A phenylalanine sits on a loop of a DUF3558 domain-containing protein from an unclassified Streptomyces, with a sheet of strands to one side of it and a charged helix to the other. That surface was the target for a helical minibinder of 71 residues.

Target sequence: MTATALVALTATACSSGDSGSRVEGLCGPAADSAAGKSLREVLGTDDFTAEALVSDDRFAERFKQDLEEWGGGPNSTSPSFLCRFVPEGSKNHVLLGFAWSPADQPGKERARGGTVYDVSGATGTAVPLATELFAPCELGGELSGPSRKAVLRADATLTVDRGRDTDRQRETRELAFLYLMTREAAKVLGCENHPLADDPVVKPLTGSTP

Starting binder: MRSVEELFREMVRHLSRLLDEPVTLSEEDFEAFKKVVEAVRPHDSPLIIRAVLFEVEAEFFISLERARRRR

Backbone model:
């Protein structure tokens, strides 16, 4: 797979000496939380390193600044990196980030040949090694207008292979994970509409790929 | 279609914003980036292309952030 070879190019010296048990915020979801359970299901293990590539506060500050500068433009913003999860002894990982996407055209960026899913009312798309999910985020103050012209786009790249899973089983777990992490990110951002409040139920949308 | 050089400059600009400092990457970094772009562009999937570029940028970010911490 071309993507597999590119992951090898992205291999990084592993973090030194930290157990990962002290990661706080979005990238350290508690093991007994919905997000934490979902992460372990995606990784297939409880033994992994979590890295917060930026703090929650820095993410919120930069991501809101991106919205201000974007100003309702026709293209999505560049994704802000947030979390990286690496199973113990593995060269595989999950990378999670977020962007602002135009609200009136969220389907423009859907992958050709991917599977489109409904995730408890949110729309997600999966291809090999990548998933995306869209959610509304209505902010207050000076960001009220810009945020209503945008949606959150959550991006995950996932190189973890759980062996005998079907694509449907794998993509279901990945989209449930992305839904739950996006819900937590929306809380950090202060989205006043409180998006993604239901339990994630992932259903393919047969024949809906554009 | 945007050139490899344009994509690289946009990535460097974005990295500079994420790190709050000017970023300069080497010619070797550009050649590695170019190889990735040329390998992924034949895909007829914007999501796959976006995902690969997201991974590449993240790898540069991690490397630069680790170097910054050592300063």
């Amino acid at each position: 797979m071309t993507a597999t070879a590119l992951v090898a190019l992205t291999a990084t010296a592993c973090s030194s000496g930290d157990s990962g048990s002290r990661v706080e915020g979005l990238c350290g979801p508690a093991a007994d939380s919905a997000a934490g359970k979902s992460l372990r299901e995606v990784l297939g293990t409880d033994d992994f390193t979590a890295e917060a590539l930026v703090s929650d506060d820095r993410f919120a500050e930069r991501f809101k600044q991106d919205l201000e500068e974007w100003g309702g433009g026709p293209n999505s913003t560049s994704p802000s990196f947030l979390c990286r999860f690496v199973p113990e002894g593995s060269k595989n990982h999950v990378l999670l980030g977020f962007a602002w996407s135009p609200a009136d055209q969220p389907g423009k960026e859907r992958a050709r040949g991917g599977t489109v899913y409904d995730v408890s009312g949110a729309t997600g798309t999966a291809v090999p090694l990548a998933t995306e999910l869209f959610a509304p985020c209505e902010l207050g103050g000076e960001l009220s207008g810009p945020s209503r012209k945008a949606v959150l786009r959550a991006d995950a790249t996932l190189t973890v292979d759980r062996g005998r899973d079907t694509d449907r089983q794998r993509e279901t777990r990945e989209l449930a994970f992305l839904y739950l992490m996006t819900r937590e990110a929306a809380k950090v951002l202060g989205c006043e509409n409180h998006p993604l409040a239901d339990d994630p139920v992932v259903k393919p949308l047969t024949g809906s790929t554009p | 279609m945007r050139s490899v050089e344009e994509l690289f400059r946009e990535m460097v600009r974005h990295l500079s914003r994420l790190l709050d400092e000017p970023v300069t990457l080497s010619e070797e970094d550009f050649e590695a980036f170019k190889k990735v772009v040329e390998a992924v562009r034949p895909h007829d999937s914007p999501l796959i292309i976006r995902a690969v570029l997201f991974e590449v940028e993240a790898e540069f970010f991690i490397s630069l952030e680790r170097a910054r911490r050592r300063r």

In the starting model, the binder's third helix lay across that phenylalanine, Phe81, and the strands, while its first helix reached toward the target's Arg62. Each mutant was made from the best design so far, called the template, and compared with it. All structures and effects described here came from computation, not from experiment.

## Mutant 1: D20S + F54Y

Predicted binding after D20S + F54Y was far worse than that of the template. The binder's Phe54 had rested against the target's Pro79, Phe81, Leu95, Leu96 and Gly97. Tyrosine kept much of this and hydrogen-bonded to the Gly97 backbone, but a hydroxyl may be costly to bury in so nonpolar a spot. The binder's loop residue 20 only grazed the target as either aspartate or serine, though its effect could not be separated out.

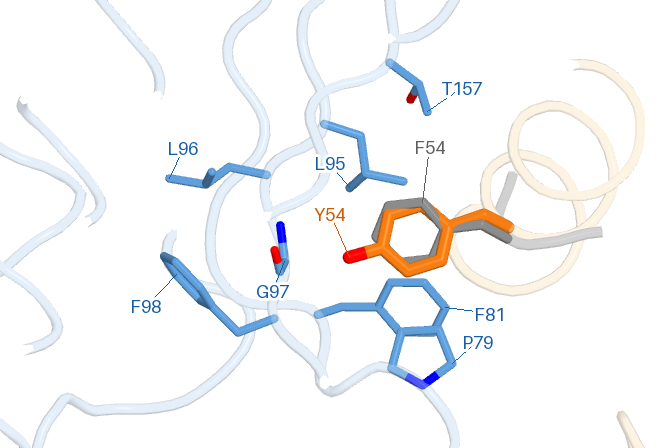
F54Y near the target's Pro79, Phe81, Leu95 and Gly97, with the old side chain gray, the new one orange and target residues blue. Throughout, dashed lines are the polar contacts of just the one model drawn; the text goes by what most predictions agree on, which may be fewer bonds.

## Mutant 2: D44F + I48V

D44F + I48V brought essentially no predicted change from the template, which was kept. The binder's Asp44 had formed a salt bridge with the target's Arg112, whereas phenylalanine found no stable partner. At binder position 48, valine touched the target's Val127 just as isoleucine had. The salt bridge seemed dispensable, perhaps because water competes for exposed charges.

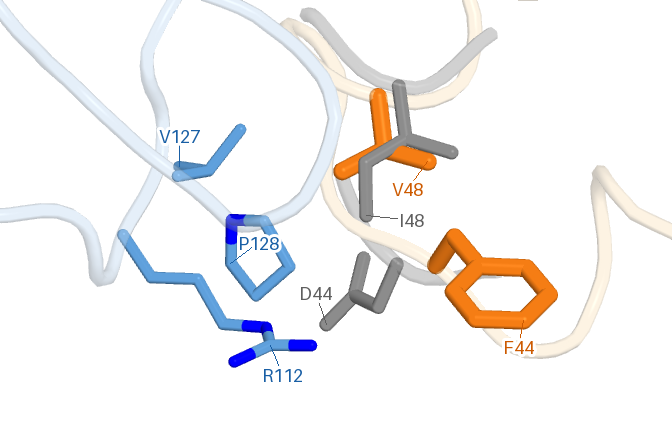
D44F and I48V beside the target's Arg112, Val127 and Pro128.

## Mutant 3: R50K + E55Q

R50K + E55Q was strongly unfavorable in the predictions, and the binder shifted on the target. Its Arg50 had bridged the target's Glu132 and Asp155, but lysine reached only Glu132. Its Glu55 had hydrogen-bonded to the target's His93 and Thr157, which glutamine merely brushed. Both substitutions look conservative, yet lysine lacks arginine's broad charged head and glutamine lacks glutamate's charge. Either could have contributed.

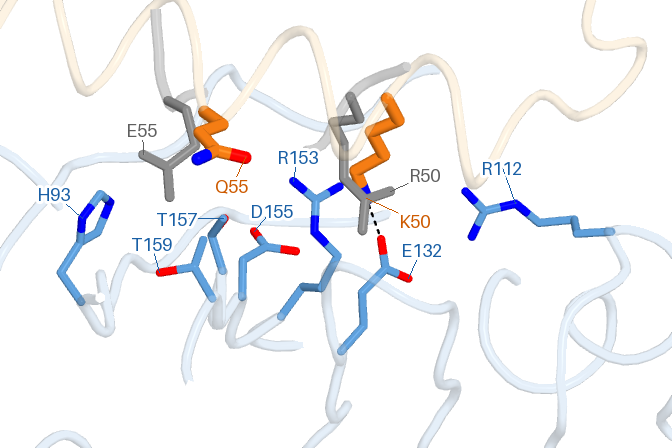
R50K and E55Q with the target's His93, Glu132, Asp155 and Thr157.

## Mutant 4: I49L + I62D

After I49L + I62D, modelled binding was better than the template's. The binder's Ile62 had leaned on the target's Leu53, and aspartate instead formed a salt bridge with the target's Arg84. Neither isoleucine nor leucine at binder position 49 had a lasting target contact. The new charge pair was the more visible explanation, although contacts also moved elsewhere, with the binder's Glu10 and His14 engaging the target's Ser78 more closely. This mutant became the template.

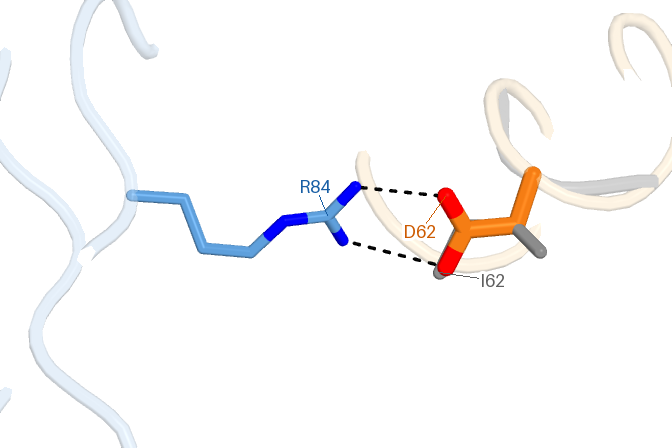
I62D beside the target's Arg84, with the old binder laid onto the new pose.

## Mutant 5: H14Y + P46D

H14Y + P46D was a large predicted regression from the template. The binder's His14 had nestled against the target's Ser78 and Ser80, hydrogen-bonding to the Ser78 backbone, and its Pro46 had touched the target's Glu109. The mutant could not be placed reliably, so there were no new contacts to read. Tyrosine may have crowded the loop, or aspartate may have been repelled by Glu109.

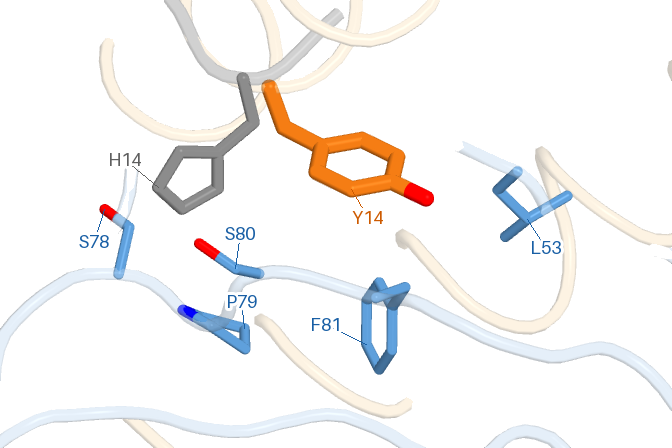
H14Y by the target's Ser78, Pro79, Ser80 and Phe81.

## Mutant 6: R2K + R17W

R2K + R17W came out as favorable in the model. The binder's Arg17 had made a salt bridge to the target's Asp66, but also sat close to the like charge of the target's Arg62. Tryptophan settled against the target's Val54, Arg58, Arg62 and Leu82. A broad, uncharged ring plausibly suits this mix of hydrophobic groups and long arginine side chains. The binder's new Lys2 also hydrogen-bonded to the target's Ser78, which arginine had hardly reached. Both mutations were carried forward.

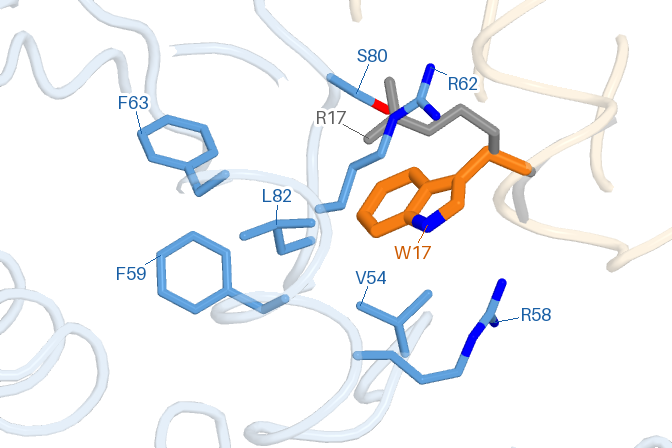
R17W among the target's Val54, Arg58, Arg62 and Leu82.

## Mutant 7: H14N + R50H

With H14N + R50H, expected binding was on par with the template, which stayed in place. The binder's Asn14 gave up histidine's hydrogen bond to the target's Ser78 backbone, kept the one to Pro79 and added one to Arg62. At binder position 50, histidine replaced the salt bridges to the target's Glu132 and Asp155 with a hydrogen bond to Glu132. A gain may have offset a loss, or both mutations may have been neutral.

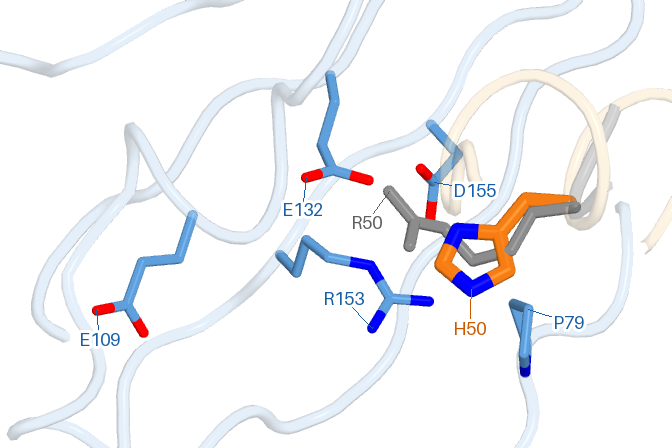
R50H facing the target's Glu132, Arg153 and Asp155.

## Mutant 8: L47V + E65R

The model marked L47V + E65R as a regression from the template. The binder's Leu47 had covered a patch of the target around Val127 and Ala130, and the shorter valine no longer reached Thr125 or Thr131. The binder's Glu65 had no regular partner. Arginine there paired with the target's Glu51 but also approached its positive Arg84. Thinner packing, repulsion or both may have outweighed the new salt bridge.

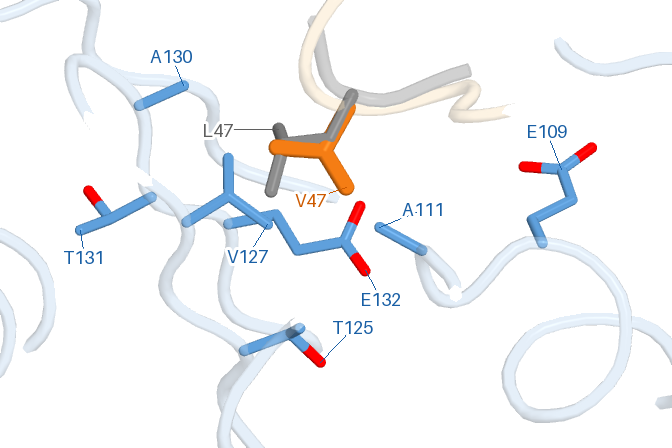
L47V against the target's Thr125, Val127, Ala130 and Thr131.

## Mutant 9: E55Y + D62A

E55Y + D62A was computed to be highly unfavorable. Tyrosine at binder position 55 still touched the target's His93, but lost glutamate's hydrogen bond to it and the contact with Thr157. Alanine at binder position 62 gave up the salt bridge to the target's Arg84 and gained nothing in return. Acidic groups probably suited these polar sites, though removing them together hid which mattered more.

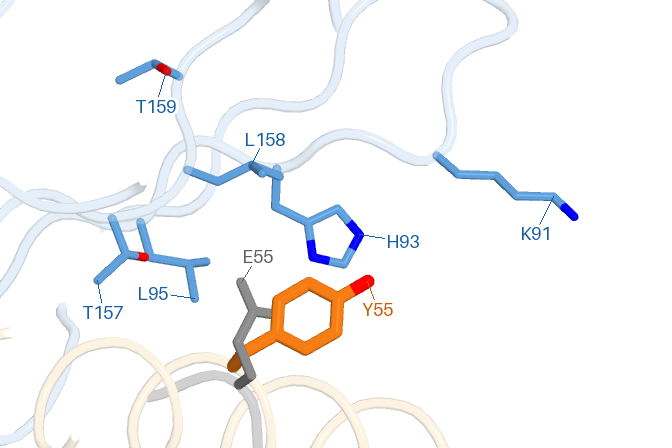
E55Y near the target's His93, Leu95 and Thr157.

## Mutant 10: L47F + R50K

Predicted binding after L47F + R50K fell far below the template's, and the binder adopted a different pose. Its Phe47 left the target patch around Val127 that leucine had occupied, landing by Pro79, Gly97, Phe98 and Ala99. Its Lys50 touched the target's Pro79 and made none of arginine's salt bridges. The ring may have been too bulky for the original patch, but R50K had also been present when the pose shifted in mutant 3.

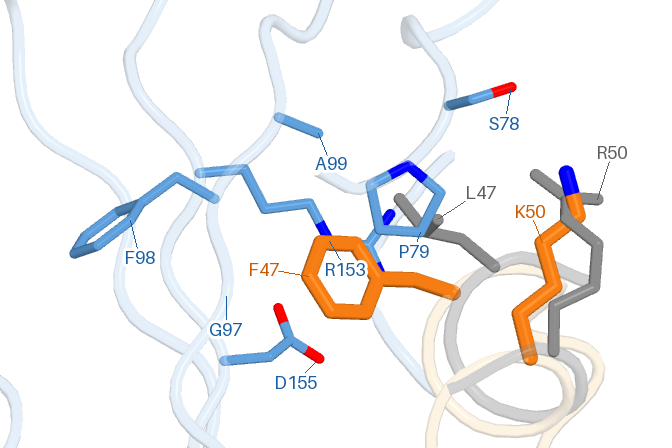
L47F and R50K near the target's Pro79, Gly97, Phe98 and Asp155, with the old binder laid onto the new pose.

## Mutant 11: H14M + W17I

H14M + W17I was a steep step back from the template in the predictions. Methionine at binder position 14 stayed against the target's Ser80 but lost histidine's hydrogen bonds to the Ser78 and Pro79 backbone. Isoleucine at binder position 17 still met the target's Arg62, but no longer Val54 or Leu82. Hydrophobicity alone seemed insufficient here, with one site likely needing a polar group and the other a larger surface.

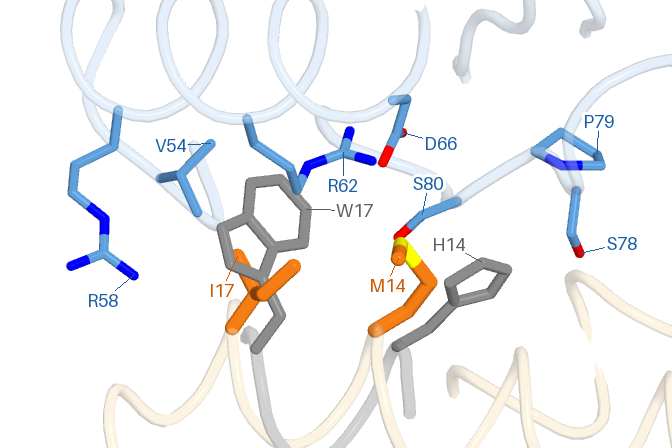
H14M and W17I with the target's Val54, Arg62, Ser78, Pro79 and Ser80.

## Mutant 12: H14N + E57Q

H14N + E57Q had a favorable predicted effect. The binder's Asn14 hydrogen-bonded to the target's Arg62 and Ser78 while keeping histidine's bond to the Pro79 backbone. The binder's Gln57 preserved glutamate's hydrogen bond to the target's Ser80 and added one to the Phe81 backbone. Amides can both donate and accept hydrogen bonds, which may suit a loop of serines and exposed backbone. Nearby, the binder's Asp20 gained a salt bridge with the target's Arg58. Neither mutation was tested alone, and both entered the template.

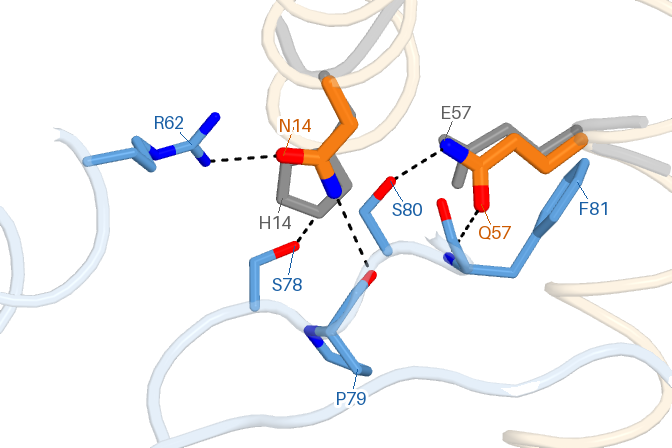
H14N and E57Q along the target's Arg62, Ser78, Pro79, Ser80 and Phe81.

## Mutant 13: R13K + W17R

Modelled binding after R13K + W17R was worse than that of the template. The binder's Arg13 had paired with the target's Asp66 and Glu69, while lysine held only Glu69. Restoring arginine at binder position 17 recovered its salt bridge to Asp66, but brought back the like charge beside the target's Arg62 and lost tryptophan's contacts with Val54, Arg58 and Leu82. This fitted a preference for tryptophan suggested by mutants 6 and 11, though each carried a second mutation.

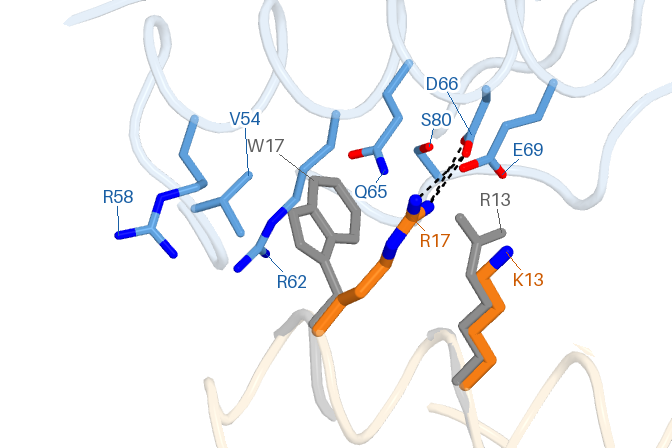
R13K and W17R near the target's Val54, Arg58, Arg62, Asp66 and Glu69.

## Mutant 14: E55V + F61W

E55V + F61W was a computed regression from the template. Valine at binder position 55 could not make glutamate's hydrogen bond to the target's His93 and only skimmed the surface. Tryptophan at binder position 61 rested on the target's Leu53 as phenylalanine had, finding no new partner for its extra bulk. The binder's Gln57 also lost its bond to the target's Phe81 backbone, so the cost may have spread beyond the mutated sites.

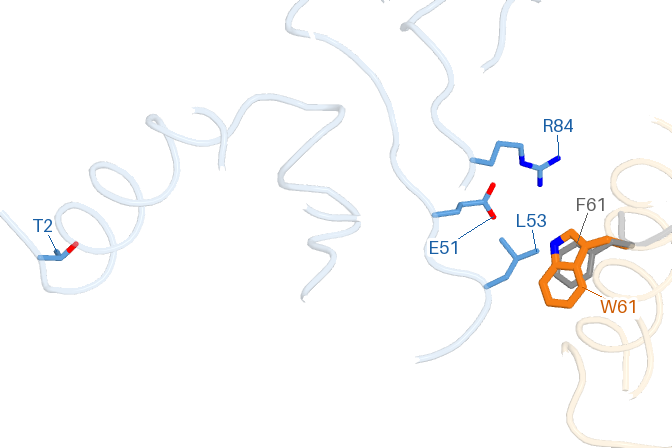
F61W beside the target's Glu51, Leu53 and Arg84.

## Mutant 15: E55K + E65S

E55K + E65S was predicted to be unfavorable. Lysine at binder position 55 stayed against the target's Thr157 but lost the hydrogen bond to His93, as had every other replacement for glutamate. Binder position 65 made no consistent target contact as either glutamate or serine. That left the charge reversal at 55 as the likelier cause.

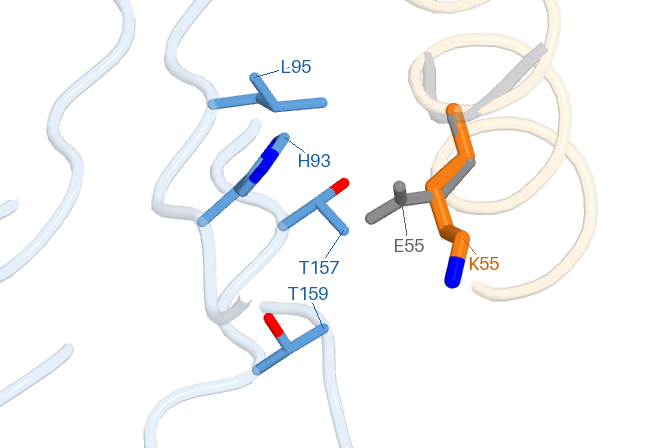
E55K near the target's His93, Leu95 and Thr157.

## What this target wants

The best design was mutant 12, carrying R2K + H14N + R17W + I49L + E57Q + I62D. It was predicted to bind far better than the starting design, with a confidently modelled interface.

Final binder: MKSVEELFREMVRNLSWLLDEPVTLSEEDFEAFKKVVEAVRPHDSPLILRAVLFEVQAEFFDSLERARRRR

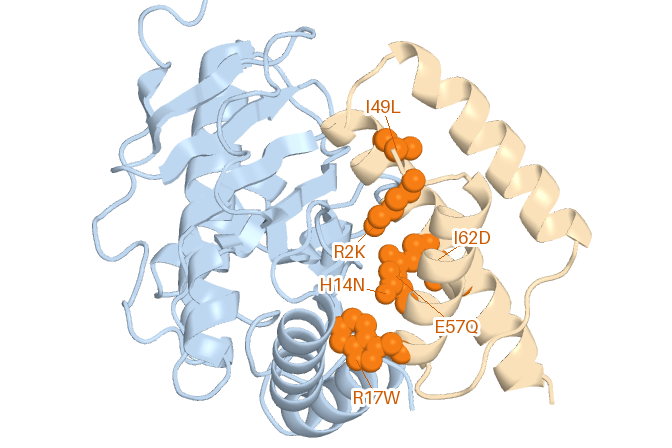
The final complex, with the target pale blue, the binder pale orange and side chains that differ from the start shown as orange spheres.

Because mutations came in pairs, the preferences at single positions remain inferences. For nonpolar contacts, the predictions favored the binder's Phe54 against the target's Pro79, Phe81 and Leu95, its Leu47 on the Val127 patch, and its Trp17 across Val54, Arg58, Arg62 and Leu82. Along the target's loop from Ser78 to Phe81, they favored hydrogen-bonding amides, the binder's Asn14 and Gln57.

Among charged groups, they favored the binder's Glu55 facing the target's His93, Asp62 facing Arg84, and Arg13 facing Asp66 and Glu69. The binder's Arg50 suited the target's Glu132 and Asp155, although a mutant with histidine there held level. Binder positions 44 and 48 appeared tolerant.

The predictions argued against tyrosine at binder position 54, valine or phenylalanine at 47, tyrosine or methionine at 14, isoleucine or arginine at 17, lysine at 50, and every tested replacement for Glu55.